Tuning a minibinder against an NlpC/P60 family protein

The starting design was a helical minibinder of 78 residues, modelled against an NlpC/P60 family protein from Bacillales. Nothing here was measured: all structures and binding effects are computational predictions.

Target sequence: MKQQLILRMTFITTITFLITIDYNKAASAEEIDFTSDELRETAQQYLNIPYVWGGTTTSGFDCSGYVIKVFSDLGIDLPRTTSLLYEVGESVTKDQLQPGDLVFFNTLGNGVSHVGIYFGNGQFIHSQSDYGVSVTDLDDPKYWGARYIGAKRIANVGNVLQTVNGTTAES

Starting binder: EEETEEEYYKRLFKELYKKFAKLLRELIKKEPNLTDKEYYEKHKKLAKENGLGESYKNVDSDDFSELLDEIKEELKKQ

Folding the sequences together gives this model.
Amino acid sequence: MKQQLILRMTFITTITFLITIDYNKAASAEEIDFTSDELRETAQQYLNIPYVWGGTTTSGFDCSGYVIKVFSDLGIDLPRTTSLLYEVGESVTKDQLQPGDLVFFNTLGNGVSHVGIYFGNGQFIHSQSDYGVSVTDLDDPKYWGARYIGAKRIANVGNVLQTVNGTTAES
Amino acid sequence: EEETEEEYYKRLFKELYKKFAKLLRELIKKEPNLTDKEYYEKHKKLAKENGLGESYKNVDSDDFSELLDEIKEELKKQ
């Protein structure tokens, strides 16, 4: 009687230990703030909201106001201005862009003056003066590509593959 | 090597900035007591009238305000 219970408790304890080891290994893996799908869903809900001077709400956004709203919805508080946004995070080269990276442009001619969110597939989402919140090609040679300055990574954005790999091994 | 389309528009943008900045200096001299938003809207209109509309749009409001402060300081030194 007790021998069967002891064997069952030992087996359960061994399985719980193995599950706990795997769980702790996953917990020690690189943390993500949100997935790329969560980013896209959050950012897209504001499409076509007009550009408004100093705007930070669904009544209208300026460039940095839109970015701050999206990341605030995702649980990350960012500084208000484009210049301050360019000071945060780690620099990312164009060939290493991932969804959620901030992309910066010179639209005034004197330095950083516009910001958007890299959306994947060579596109970014941003609040622009004529079209409001919209998706635009990063490499447009006539305007955006010619004005591109650089990118900053300010969040650990996961995807389905990274989440699974974070449980098994570091990539 | 021949200039790429992107290189052409980069050079064009730099040339257009000089005109853009000149219009803003002239506006500040003519109307020194506007709000930052009033300067933005008036300058945006002037830029369109002078064929600079593409360079002027898509400017974050805080970055325009910083440029405006820089130019005002520049003008005080003259």

The binder's first helix lay along the target around Leu108 and Ala146, and its second touched target Trp53. The following loop and the start of the third helix made a dense set of hydrogen bonds, including those from binder Asp60 to target Cys63 and Ser64. Each trial was compared with the parent sequence, meaning the best design up to that point.

The first trial was Asp63Thr, and in its presence predicted binding appeared enhanced. In the binder's third helix, aspartate had hydrogen-bonded to target Thr82 and Ser83. Threonine gave up both bonds and kept only the packing against target Ser113, while the first helix shifted its contacts toward target Ala146. Shedding a partly buried charge may have outweighed the lost bonds. Thr63 joined the parent sequence.

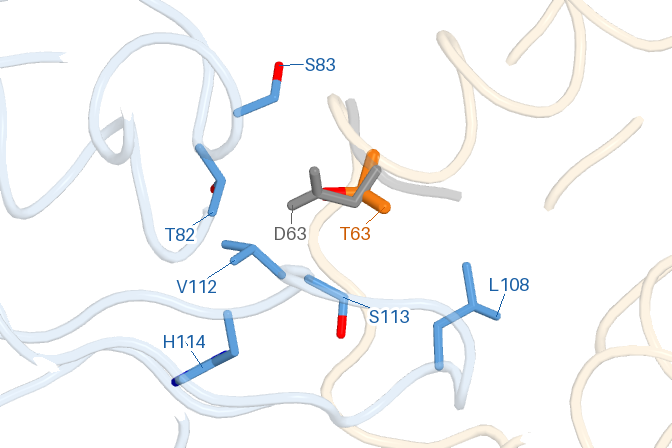
Asp63Thr near target Thr82, Ser83 and Ser113, with the old side chain gray, the new one orange and target residues blue. In every panel, a dashed line is a polar contact in that particular model; the text counts only contacts that most of the models share.

Next came Asp60Lys, which I'd sum up as predicted to be far worse. From the binder's loop, Asp60 had hydrogen-bonded to the backbone of target Cys63 and Ser64 and to the side chains of Ser64 and Thr82. Lysine could not be placed with confidence. A positive charge might seem attractive with target Asp62 nearby, but lysine cannot accept hydrogen bonds as a carboxylate does.

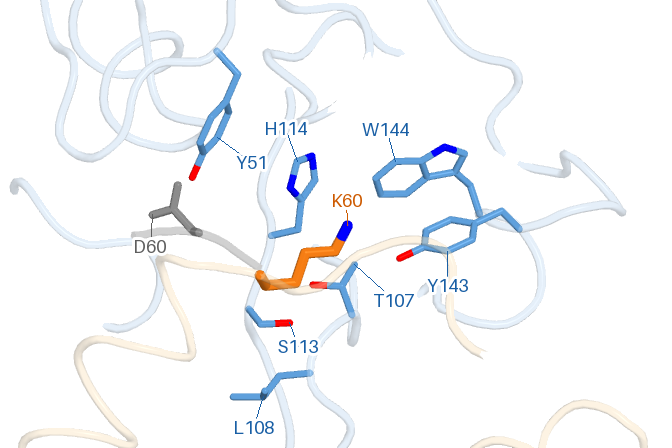
Asp60Lys laid onto the parent's pose, near target Tyr51, Ser113 and His114.

As a result of Asp60Phe, predicted affinity fell sharply, and no reliable complex emerged. A phenyl ring offered nothing to the polar groups that had surrounded the aspartate.

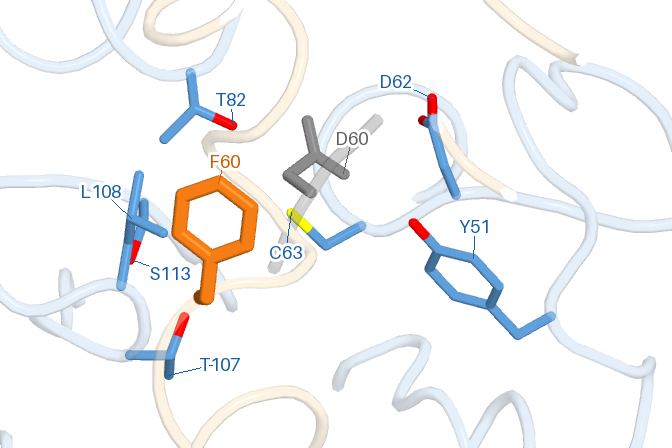
Asp60Phe laid onto the parent's pose, near target Asp62, Cys63 and Thr82.

Asp60Trp was worth a look because it severely impaired predicted binding. The pose was again uncertain. Tryptophan's ring can donate a hydrogen bond, but this site probably needed a compact acceptor.

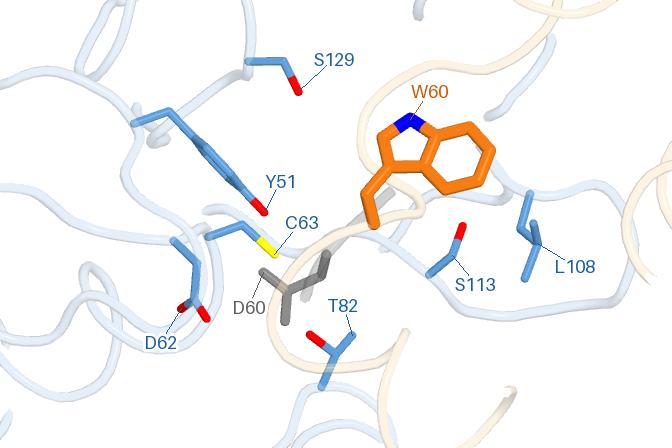
Asp60Trp laid onto the parent's pose, near target Tyr51, Cys63 and Thr82.

The binder bearing Ser61Val was predicted to stick less well than the parent sequence. At the start of the third helix, serine's hydroxyl had bonded to target Asp62 and the backbone of Gly54, and its own backbone had bonded to target Tyr51. Valine retained only the packing on target Trp53, suggesting that the small polar side chain mattered.

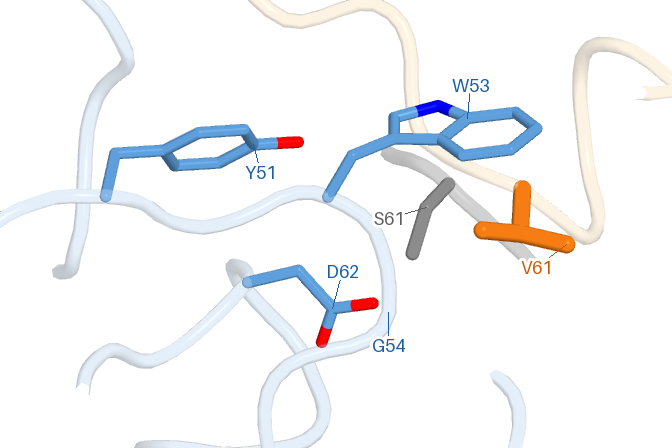
Ser61Val among target Tyr51, Trp53, Gly54 and Asp62.

With Lys37Tyr in the second helix, predicted binding appeared stronger. Both residues packed on target Trp53, but a flat aromatic ring plausibly made a better partner than a flexible lysine. Binder Ser61 also gained contacts with target Tyr51 and Asp62. Tyr37 was carried forward.

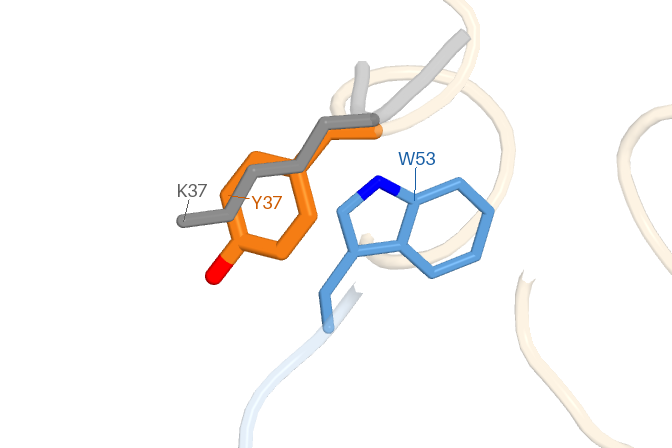
Lys37Tyr beside target Trp53.

The next trial paired Tyr40Trp with Val59Ile, and in a word the prediction was better. In the second helix, tyrosine had packed on target Trp53 alone, whereas tryptophan reached Tyr51 too. In the loop, isoleucine kept valine's contact with target Leu108 but lost its backbone bond to Tyr51. Elsewhere, binder Asp36 met Trp53 and binder Tyr56 bonded to the Leu108 backbone. Extra nonpolar surface may have helped, though neither mutation was tested alone. Both entered the parent sequence.

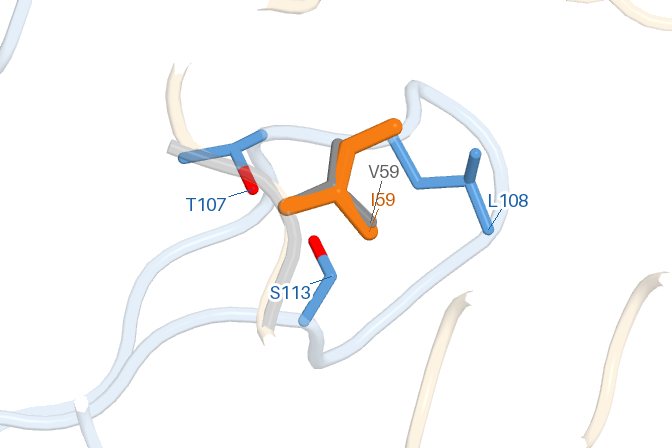
Val59Ile near target Thr107, Leu108 and Ser113.

Asp60Leu caused a large drop in predicted affinity and left no dependable pose. Leucine is branched like aspartate and fairly close in size, so the loss pointed to the carboxylate's hydrogen bonds and beyond a simple lack of room.

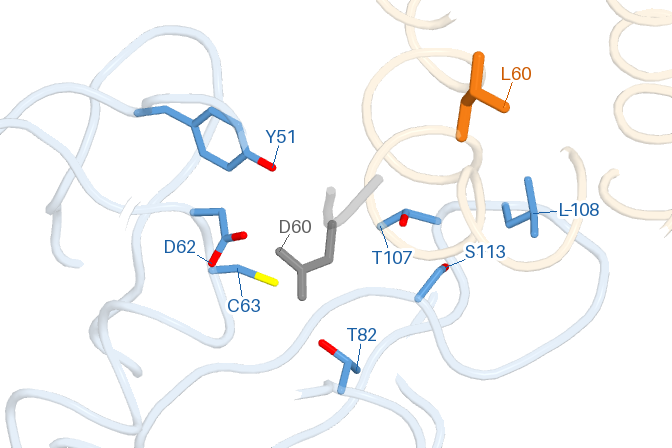
Asp60Leu laid onto the parent's pose, near target Asp62, Cys63 and Thr82.

Asn58Tyr deserved a look for how greatly it weakened predicted binding. This loop asparagine had bonded through its side chain to the backbone of target Ser129, and through its own backbone to target Thr107 and His114. Tyrosine still packed on target Tyr143 and Trp144, and it reached Gln128 and bonded to Asp130, but the Ser129 and His114 bonds disappeared. The new contacts apparently did not replace the fit of the small amide.

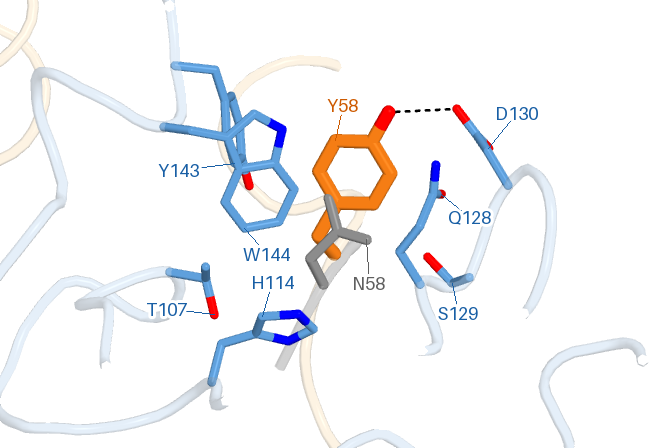
Asn58Tyr among target His114, Ser129, Asp130, Tyr143 and Trp144.

The binder carrying Thr63His was predicted to hold the target far less well than the parent sequence. Histidine kept the packing on target Ser113 and added hydrogen bonds to Asn110 and the Val112 backbone. However, binder Ser55 and Tyr56 lost their bonds to the target as the loop's contacts rearranged, so the larger ring may have disturbed its seating. As with aspartate here, more hydrogen bonds did not mean a better design.

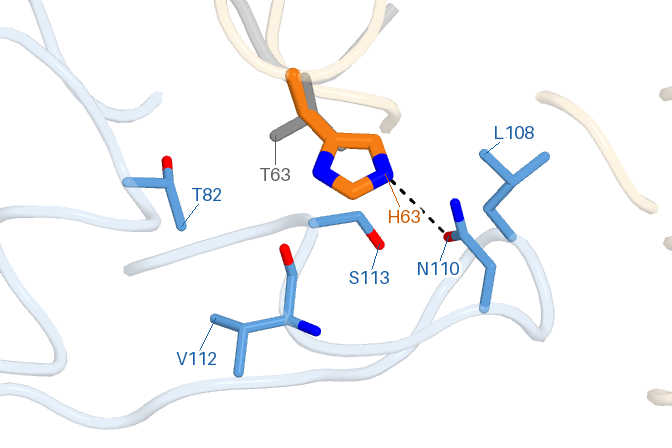
Thr63His near target Asn110, Val112 and Ser113.

In the presence of Asp60Tyr, predicted binding appeared greatly diminished, with no trustworthy placement on the target. A hydroxyl at the tip of a large ring was presumably no substitute for aspartate's short reach to target Cys63, Ser64 and Thr82.

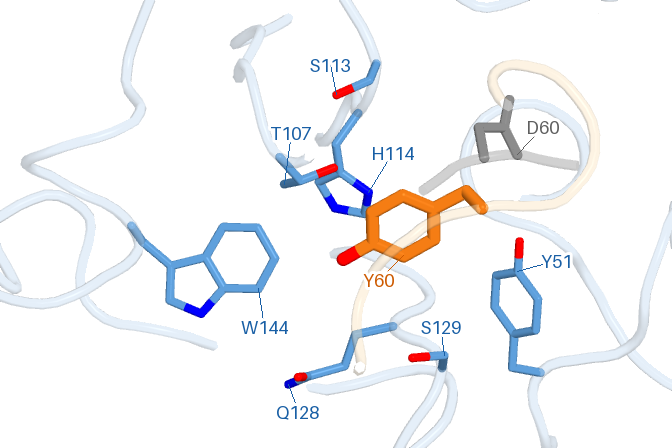
Asp60Tyr near target Tyr51, Ser113, His114 and Trp144.

My summary of Asp62Glu, in the binder's third helix, would be far worse by prediction. The aspartate had bonded to target Ser64 and the Thr82 backbone. Glutamate lost both bonds and formed a salt bridge with target Arg80, while remaining close to the like charge of the target's own Asp62. The extra carbon seemed to carry the carboxylate past its original partners, and the loop's bonds shifted as well.

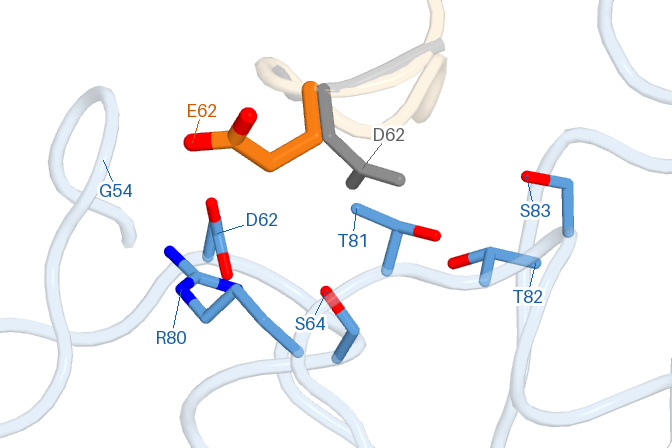
Asp62Glu near target Ser64, Arg80, Thr81 and Thr82.

With Asp60Gln and Thr63Asp together, predicted affinity decreased steeply. The pose was too uncertain to assign contacts to either residue. Glutamine is polar, but longer than aspartate and uncharged, and Thr63Asp undid the first trial's gain. The other Asp60 variants made glutamine the likelier cause, though this trial could not separate the two.

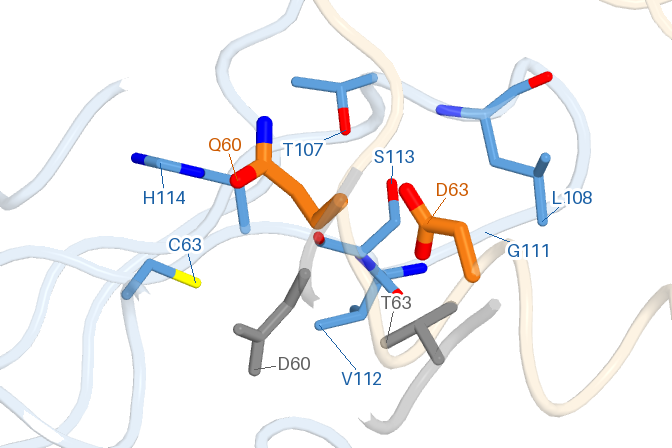
Asp60Gln and Thr63Asp laid onto the parent's pose, near target Cys63, Ser113 and His114.

Tyr56Phe with Glu66Arg was worth examining because the pair badly impaired predicted binding. In the loop, phenylalanine still packed on target Leu108 but lacked the hydroxyl that had bonded to its backbone. In the third helix, arginine bonded to target Ser83 as glutamate had, despite the reversed charge. Binder Asp36 also lost touch with target Trp53. These modest contact changes did not clearly explain so large a loss, and neither mutation could be singled out.

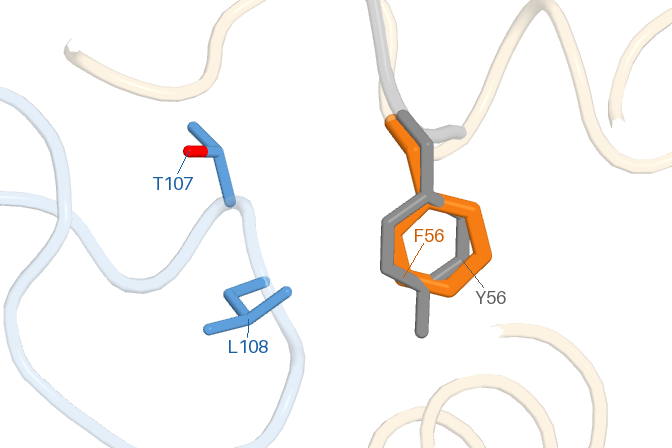
Tyr56Phe beside target Thr107 and Leu108.

The binder bearing Ser61Tyr was expected to stick far worse than the parent sequence, and it had no convincing pose. Tyrosine restored the hydroxyl that valine lacked, but probably held it too far out to reach target Gly54 and Asp62 as serine did.

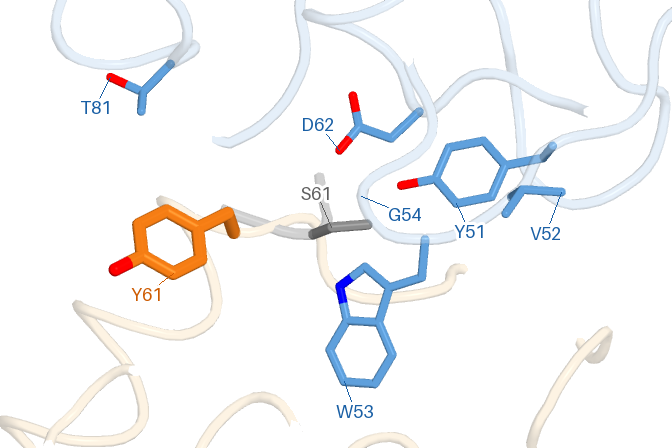
Ser61Tyr laid onto the parent's pose, near target Tyr51, Trp53, Gly54 and Asp62.

The best design overall combined Lys37Tyr, Tyr40Trp, Val59Ile and Asp63Thr. It was predicted to bind far better than the starting design, with a confidently modelled interface.

Final binder: EEETEEEYYKRLFKELYKKFAKLLRELIKKEPNLTDYEYWEKHKKLAKENGLGESYKNIDSDTFSELLDEIKEELKKQ

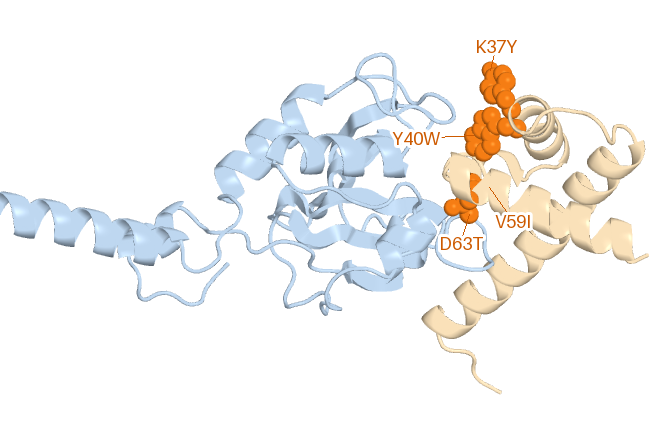
The final complex, with the target pale blue, the binder pale orange and side chains that differ from the start as orange spheres.

For this target, the predictions favor short polar side chains at the center of the interface. Binder Asp60 tolerated none of the replacements tried, and its hydrogen bonds to target Cys63, Ser64 and Thr82 appeared essential. Around it, the binder did best with Asn58 against the target's Ser129 backbone, Ser61 against Gly54 and Asp62, and its own Asp62 against Ser64 and Thr82. Position 63 favored a small, neutral threonine.

Outside that center, the predictions favor aromatic and nonpolar packing: binder Tyr37 and Trp40 on target Trp53, and Ile59 on target Leu108, with Trp40 and Ile59 supported only as a pair. Binder Tyr56 and Glu66 are best kept until tested separately. The changes to avoid are longer, bulkier or nonpolar side chains in the polar center, even when they offer a new hydrogen bond or salt bridge.